# Substitutions at a nanobody interface with a CdiI domain protein

The target is a CdiI immunity protein domain-containing protein from Actinomycetes.

Target sequence: MDMEKIQYLAQAYFHQDYDLEAEEPIQILTEFRDGEPPEVVEELRGAMERVLSSGVCEEELAALWLDRAGACYDPRQDGIEMSVWFRQMIDALV

Starting nanobody sequence: EVQLVESGGRLVRTGGSLRLSCAASGRTFSELSVGWFRQAPGKEREVVAAINPENDFIWHADFVKGRFTISRDNAKNTVYLQMNSLKPEDTAVYYCAAKDSGRTSRGIRYWGQGTQVTVSS

In silico complex, binder last:
Amino acid sequence: MDMEKIQYLAQAYFHQDYDLEAEEPIQILTEFRDGEPPEVVEELRGAMERVLSSGVCEEELAALWLDRAGACYDPRQDGIEMSVWFRQMIDALV
Amino acid sequence: EVQLVESGGRLVRTGGSLRLSCAASGRTFSELSVGWFRQAPGKEREVVAAINPENDFIWHADFVKGRFTISRDNAKNTVYLQMNSLKPEDTAVYYCAAKDSGRTSRGIRYWGQGTQVTVSS
Repeated sequence: MDMEKIQYLAQAYFHQDYDLEAEEPIQILTEFRDGEPPEVVEELRGAMERVLSSGVCEEELAALWLDRAGACYDPRQDGIEMSVWFRQMIDALV
Repeated sequence: EVQLVESGGRLVRTGGSLRLSCAASGRTFSELSVGWFRQAPGKEREVVAAINPENDFIWHADFVKGRFTISRDNAKNTVYLQMNSLKPEDTAVYYCAAKDSGRTSRGIRYWGQGTQVTVSS
């Protein structure tokens, strides 16, 4: 599974100061969509679709997003399940 | 408005090194997220490396890890891409692109004109 673009999103956009740059975390995906080349956006969207379609459990999605990708935003603090967060991110990139 | 000018691209031999520069005017790089991108003939653009403003976060694509390093010199308002161990597949036009990362930003990038890097065997 190619994690590179998920890591790019997590590390460059959901860094330790992400909340100073957006009022709601999902707005960061809109910034990514609008500011990155379309081919980079599509590569990210496809990678996230493959992660969801792989059937990994909530704990594995959290480890993937927080530990392997390195994001500083944990959607569960907002009551959002990880699979729902991944779906929200995918939908924001359309 | 931000205006970006890349420089430093040239012909080098395989195994060689090259440093690209991106100078900004209109804004200071300490306030911008900056990325290096490249596009080889017949291929899509790809992100090479990125650096964020306040925490000096640095990301490098897997295909350049260990070989390329992005850095920022705020005193010179310049971002660099140090490229070592160059390979023919690194031949591309390299672009510097910057965006505002503030809360009201739309994330729109300002692009430089590009600088050609050619790596011969």

Nothing here is measured; all structures and effects on binding are computed predictions.

## Round 1: N55G and I108T

In the starting design, which serves as the first reference, binder N55 in CDR2 grazes target H15 and Q16, and binder I108 in CDR3 grazes target D34 and G35 (numbering is sequential along each chain). Swap in N55G and I108T and the nanobody ends up a much weaker binder in the prediction. The variant cannot be placed reliably on the target, and such light original contacts do not explain the loss.

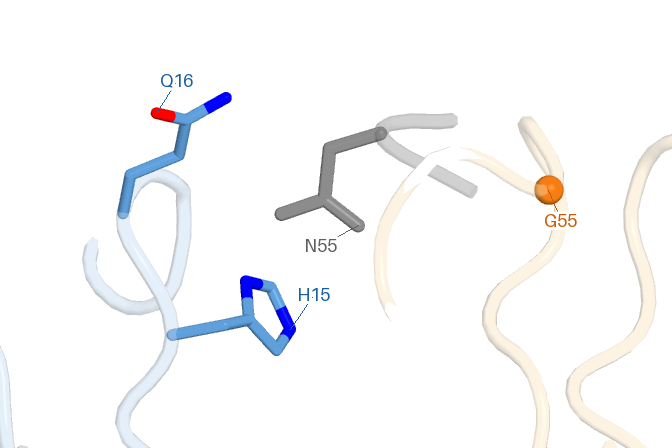
N55G, overlaid on the reference pose near target H15 and Q16, with the old side chain gray, the new residue orange and target residues blue. In every panel, a dashed line is a polar contact in that particular model; the text counts only contacts that most of the models share.

## Round 2: K99R and S101L

In CDR3, binder K99 rests against target Y13, and binder S101 against target E21. Per the model, K99R with S101L probably does not alter affinity, so the reference stands.

Binder R99 keeps the packing and adds a hydrogen bond to the target A12 backbone and a salt bridge to target E21, which the leucine also touches. Binder R45, however, loses its contacts with target E39, including a salt bridge. Gains and losses may cancel.

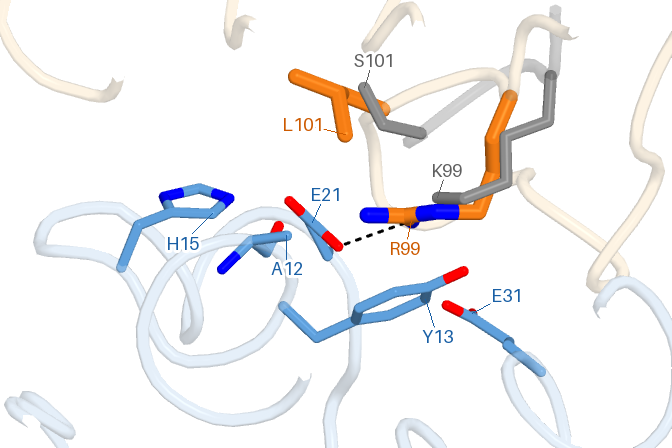
K99R and S101L with target A12, Y13, H15, E21 and E31.

## Round 3: D56T and F57T

Binder D56 in CDR2 has no stable partner, while its neighbour F57 lies against Q11 and A12 on a target helix. Versus the reference, the D56T and F57T variant is predicted to be by far the weaker binder. No dependable pose emerges. Losing the aromatic ring may remove packing that the starting interface cannot spare.

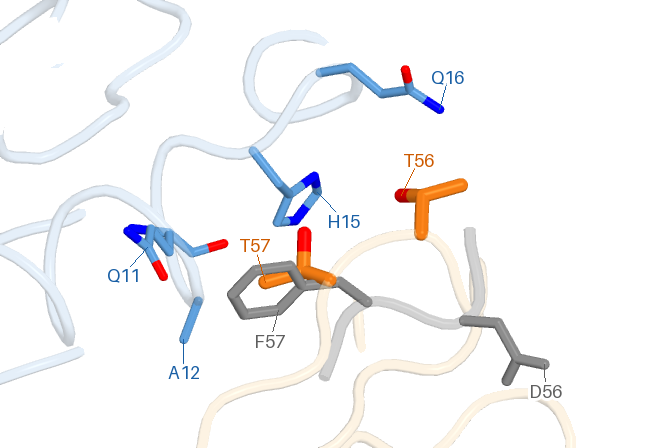
D56T and F57T, overlaid on the reference pose beside target Q11, A12, H15 and Q16.

## Round 4: N55Q and S105R

Binder N55 skims target H15 and Q16, and binder S105 in CDR3 skims target E31. The complex bearing N55Q and S105R is expected to be far looser than the reference complex. Its geometry is uncertain, leaving no evidence that the arginine pairs with the nearby glutamate.

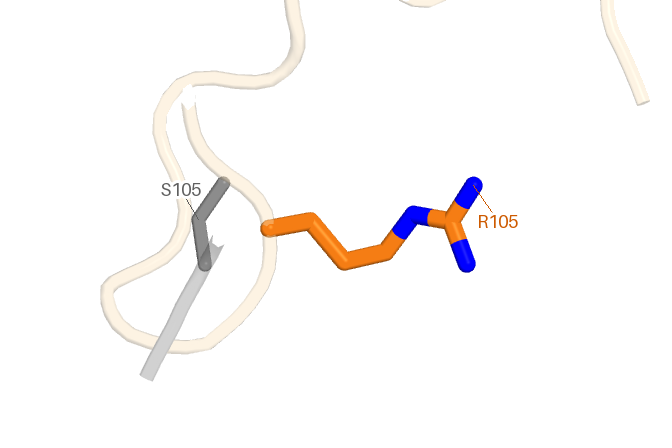
S105R, with no target residue near enough to be drawn.

## Round 5: S105Y and G107A

Binder S105 and G107 both brush target E31, and the glycine also just reaches target D34 and G35. For the S105Y and G107A variant, we expect binding to be much weaker than the reference's. The model finds no convincing placement. Added bulk could crowd CDR3, or alanine could disfavour a backbone shape that glycine allows.

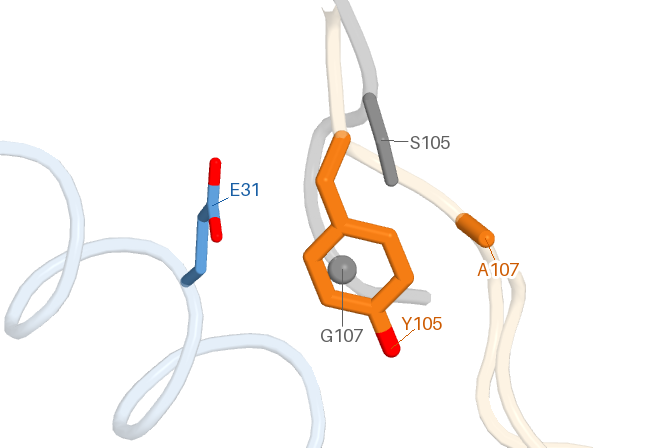
S105Y and G107A near target E31.

## Round 6: G102N and R106N

In CDR3, binder G102 lightly contacts target E21 and E31, as binder R106 does target E31 and D34. The G102N and R106N variant is predicted to bind less avidly than the reference. Its pose is unresolved, but reduced loop flexibility and lost positive charge near acidic residues are both plausible costs.

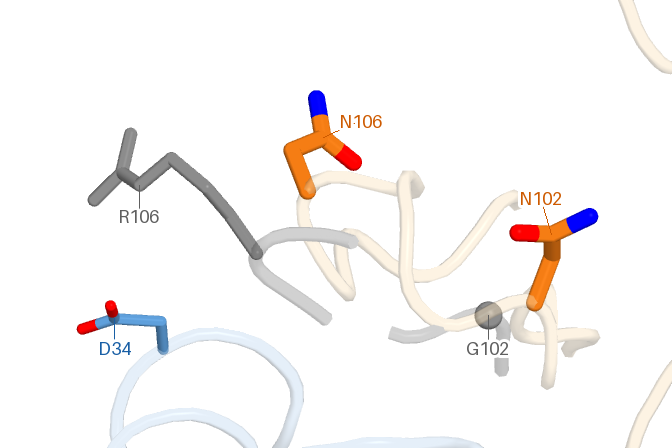
G102N and R106N with target D34.

## Round 7: S101N and R106E

Binder S101 sits against target E21, and binder R106 at the fringe of target E31 and D34. Swap in S101N and R106E and the predicted binding ends up far weaker. There is no reliable structure to inspect, though reversing the charge could make the target's carboxylates repel the loop.

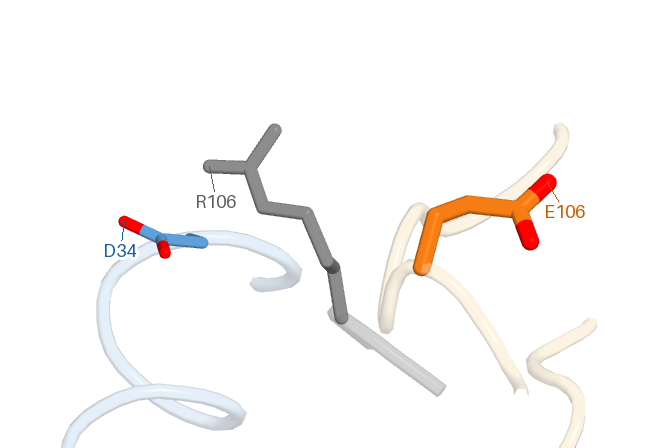
R106E near target D34.

## Round 8: W59N and R106N

Binder W59 in CDR2 covers E4 and Y8 on a target helix, while binder R106 grazes target E31 and D34. Per the model, W59N with R106N probably lowers affinity sharply. The variant settles into no clear pose. Asparagine presumably cannot replace the broad packing surface of tryptophan, and the lost charge may also matter.

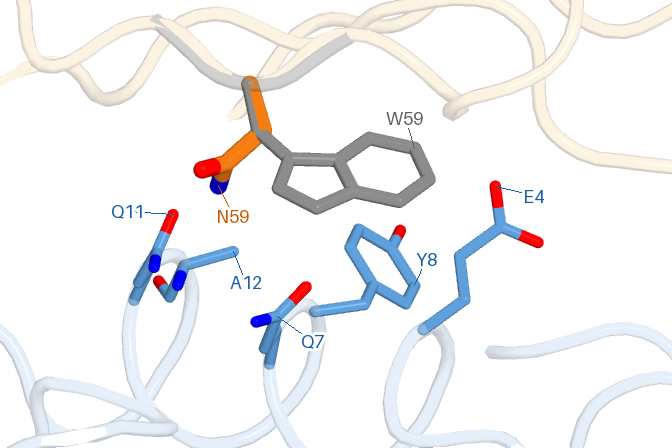
W59N, overlaid on the reference pose among target E4, Q7, Y8, Q11 and A12.

## Round 9: G102K and R109H

Binder G102 only brushes target E21 and E31. Binder R109, also in CDR3, hydrogen-bonds to target Y8 and the G35 backbone and forms a salt bridge with target E36. Versus the reference, the G102K and R109H variant is predicted to be much the weaker binder. Its placement is doubtful; histidine, shorter and mostly neutral, seems unlikely to sustain the arginine's network.

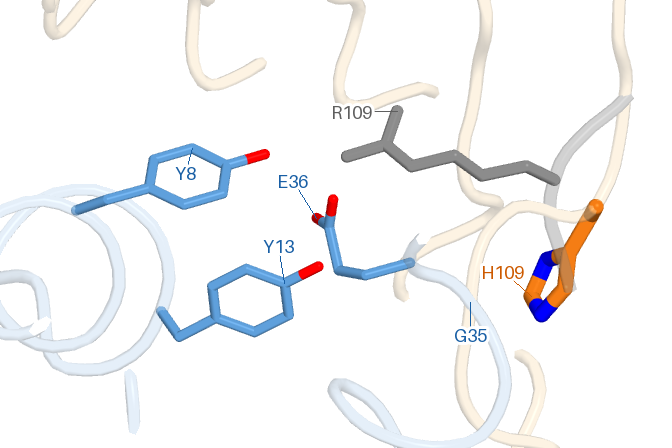
R109H, overlaid on the reference pose with target Y8, Y13, G35 and E36.

## Round 10: S101K and G107K

Binder S101 leans on target E21, and binder G107 skims target E31, D34 and G35. The modelled complex with S101K and G107K is likely much looser than with the reference. No trustworthy arrangement is found. Although lysine complements this surface in charge, its long side chain may fit these positions poorly.

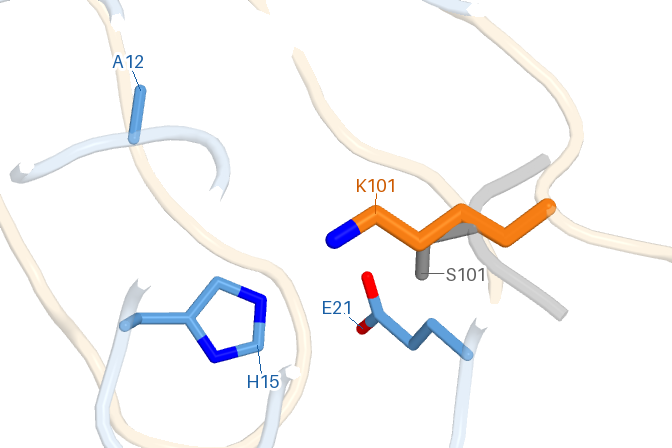
S101K, overlaid on the reference pose near target A12, H15 and E21.

## Round 11: N55G and R106G

Binder N55 has glancing contact with target H15 and Q16, as does binder R106 with target E31 and D34. For the N55G and R106G variant, we expect far weaker binding than the reference's. The pose is undefined. Both positions recur in losing pairs, so they may matter more than their contacts suggest.

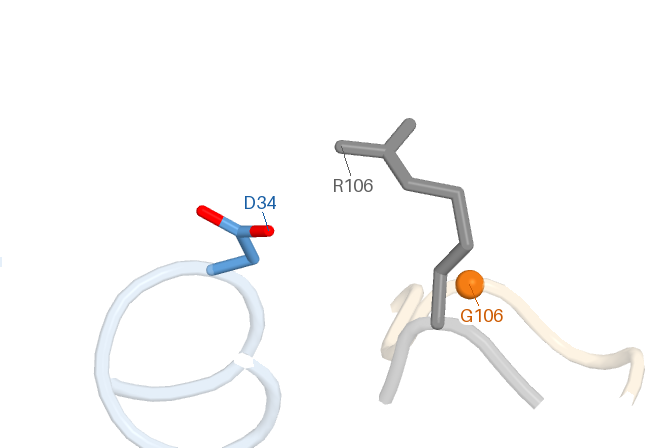
R106G near target D34.

## Round 12: F57L and S101K

Binder F57 presses against target Q11 and A12, and binder S101 against target E21. The F57L and S101K variant is expected to bind far less avidly than the reference. It yields no credible pose, and the effect of losing the ring cannot be separated from that of adding the lysine.

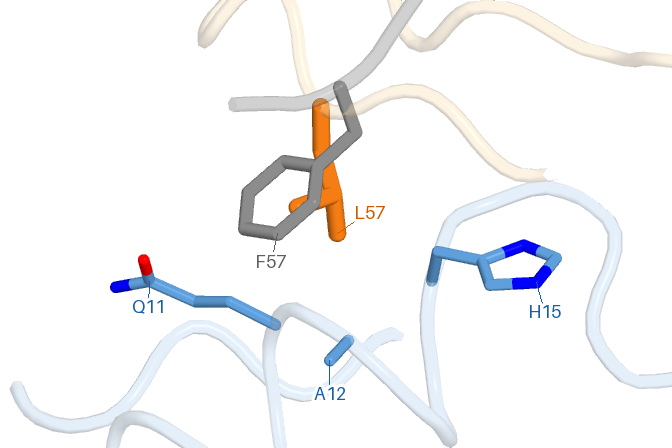
F57L with target Q11, A12 and H15.

## Round 13: W59V and S101K

Binder W59 lies across target E4 and Y8, while binder S101 meets target E21. Swap in W59V and S101K and the modelled binder ends up much weaker, again without a secure placement. Valine is hydrophobic but may be too small to cover the helix, although S101K could also account for the loss. The starting design remains the reference.

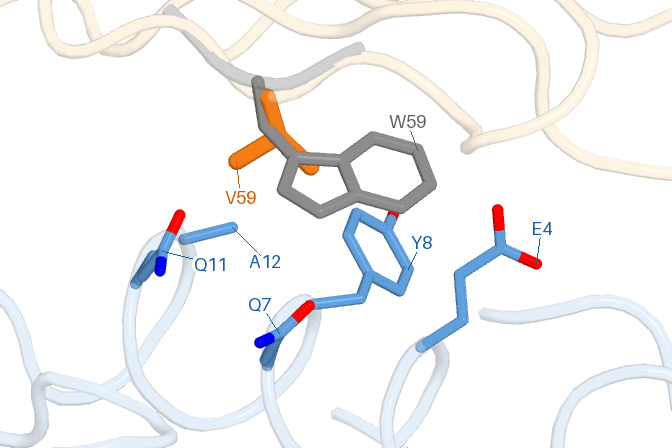
W59V, overlaid on the reference pose among target E4, Q7, Y8, Q11 and A12.

## Round 14: D56T and K99R

Binder D56 makes no consistent contact, and binder K99 rests on target Y13. Per the model, D56T with K99R probably boosts affinity, and this variant becomes the reference.

As in round 2, binder R99 adds a hydrogen bond to the target A12 backbone and a salt bridge to target E21; its guanidinium group suits several partners at once. Binder T56 just reaches target Q16, and binder I108 settles against target G35 and E36. Binder R45 and R109 lose hydrogen bonds to target E39 and Y8, respectively. The gain may combine the arginine's bonds with one fewer negative charge facing an acidic target.

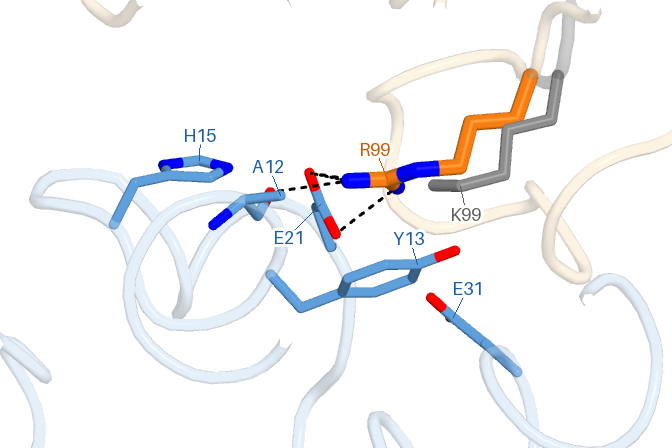
K99R with target A12, Y13, H15, E21 and E31.

## Round 15: S101K and S105K

In the new reference, binder S101 grazes target L20 and E21, and binder S105 grazes target E31. Versus this reference, the S101K and S105K variant is predicted to be the weaker binder, and it is set aside.

Binder K101 gains a hydrogen bond to target H15 and a salt bridge to target E21, but binder K105 finds no lasting partner and binder I108 loses its packing against target E36. The new bonds may not repay the cost of stripping water from lysine.

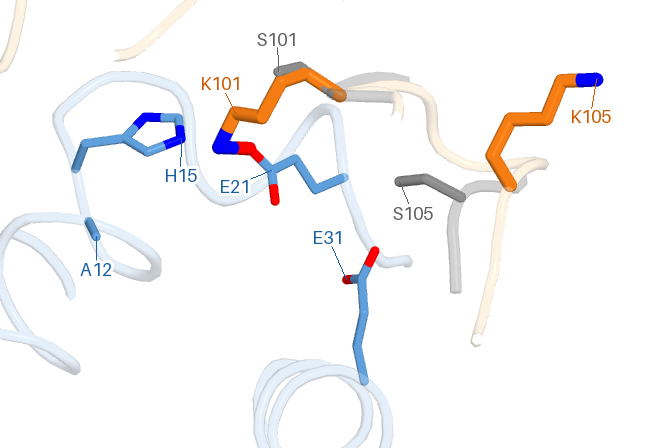
S101K and S105K with target A12, H15, E21 and E31.

## Round 16: E54S and F57T

Binder E54 in CDR2, close to the like-charged target D17 in the starting design, now has no stable contact. Binder F57 still lies against target Q11 and A12. The complex bearing E54S and F57T is expected to be tighter than the reference complex, and both substitutions carry forward.

Binder S54 brushes target D17, binder T57 fits against target Q11 and H15, and binder N52 also meets that histidine. Removing an acid and a bulky ring may let CDR2 sit more comfortably. Both threonines of round 3 are now present, so their effect appears to depend on E54S, K99R or both.

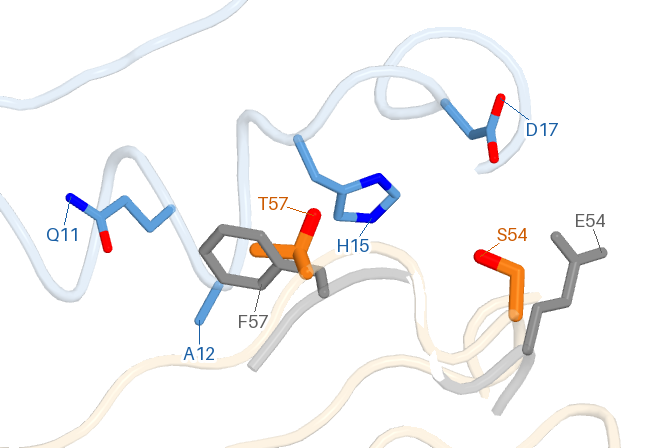
E54S and F57T with target Q11, A12, H15 and D17.

## Round 17: T57S and S101L

Binder T57 contacts target Q11 and H15, and binder S101 contacts target E21. The T57S and S101L variant is predicted to bind far more avidly than the reference, which it replaces.

Binder S57 hydrogen-bonds to the target Q11 backbone, and binder L101 spans target L20 and E21. Hydrogen bonds also appear from binder S33 to target E21 and from binder T56 to target Q16, while binder F37 meets target E36. A smaller hydroxyl side chain and added hydrophobic packing plausibly improve the fit together. Since the pair containing S101L in round 2 is neutral, any benefit from leucine may depend on its surroundings.

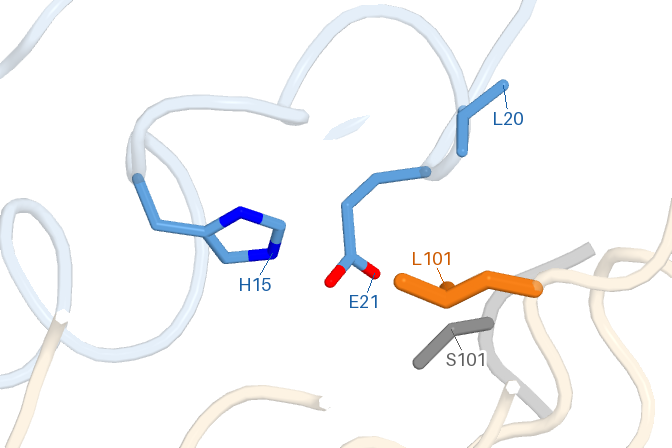
S101L with target H15, L20 and E21.

## Round 18: S33A and R99S

Binder S33 in CDR1 hydrogen-bonds to target E21. Binder R99 forms a salt bridge with the same glutamate and hydrogen-bonds to target Y13 and the A12 backbone. Swap in S33A and R99S and the predicted binding ends up far weaker, leaving the reference unchanged. No reliable pose remains, probably because alanine lacks the hydroxyl and serine lacks the arginine's reach and charge.

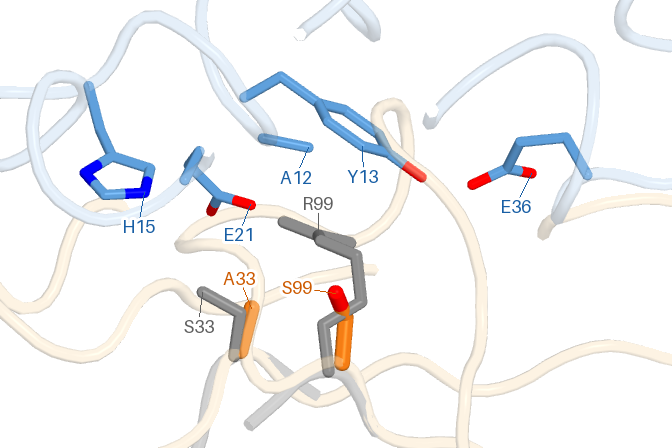
S33A and R99S, overlaid on the reference pose with target A12, Y13, H15, E21 and E36.

## Round 19: S57F and R106G

Binder S57 bonds to the target Q11 backbone, while binder R106 now lies along target E21 and A22 and forms a salt bridge with target E23. Per the model, S57F with R106G probably lowers affinity greatly, so neither is kept.

The pose shifts. Binder F57 returns to target Q11 and A12, binder G106 merely skims target E31, and binder I108 regains target G35 and E36. Binder S33 and T56 lose their hydrogen bonds, and binder N52 its packing against target H15. The ring may displace CDR2 while the glycine releases CDR3.

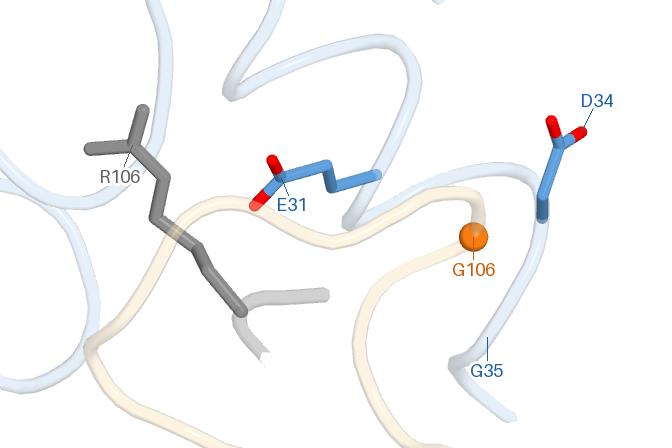
R106G with target E31, D34 and G35, the reference binder overlaid on the new pose.

## The resulting design and what the target favours

The best design is that of round 17. It carries E54S, D56T, F57S, K99R and S101L relative to the start and is predicted to bind far more strongly.

Final sequence: EVQLVESGGRLVRTGGSLRLSCAASGRTFSELSVGWFRQAPGKEREVVAAINPSNTSIWHADFVKGRFTISRDNAKNTVYLQMNSLKPEDTAVYYCAARDLGRTSRGIRYWGQGTQVTVSS

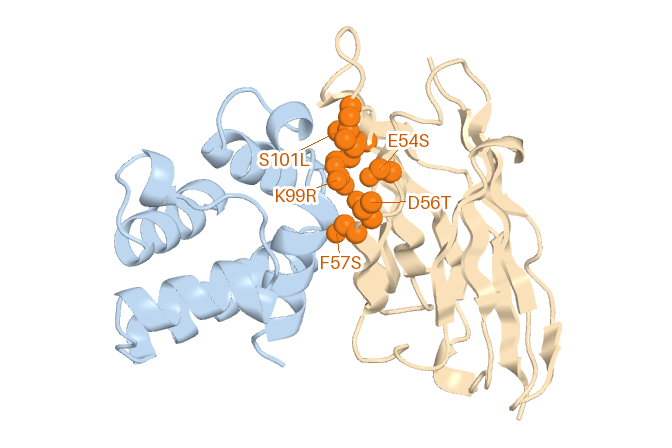
The whole final complex, with the target pale blue, the binder pale orange and side chains that differ from the start as orange spheres.

Every round pairs two substitutions, so individual preferences remain inferences. The predictions favour surrounding target E21 with a binder arginine at 99, a hydroxyl at 33, a leucine at 101 that also covers target L20, and an arginine at 106 that reaches target E23. Once binder R99 is present, they favour small, neutral, polar residues at 54, 56 and 57, facing target D17, Q16 and Q11. Binder W59 supplies a broad aromatic surface against the helix bearing target Y8, and binder R109 ends up hydrogen-bonded to target Y13 and the E31 backbone. The binder's framework residues F37, R45 and V47 add packing but are untested.

The predictions disfavour variants that shrink binder W59, remove the arginines at 99, 106 or 109, put lysine at 101, or replace binder N55, G102, S105 or G107. Despite the target's acidity, extra positive charge alone is not enough: the modelled gains come where side-chain size and hydrogen bonding also fit the site.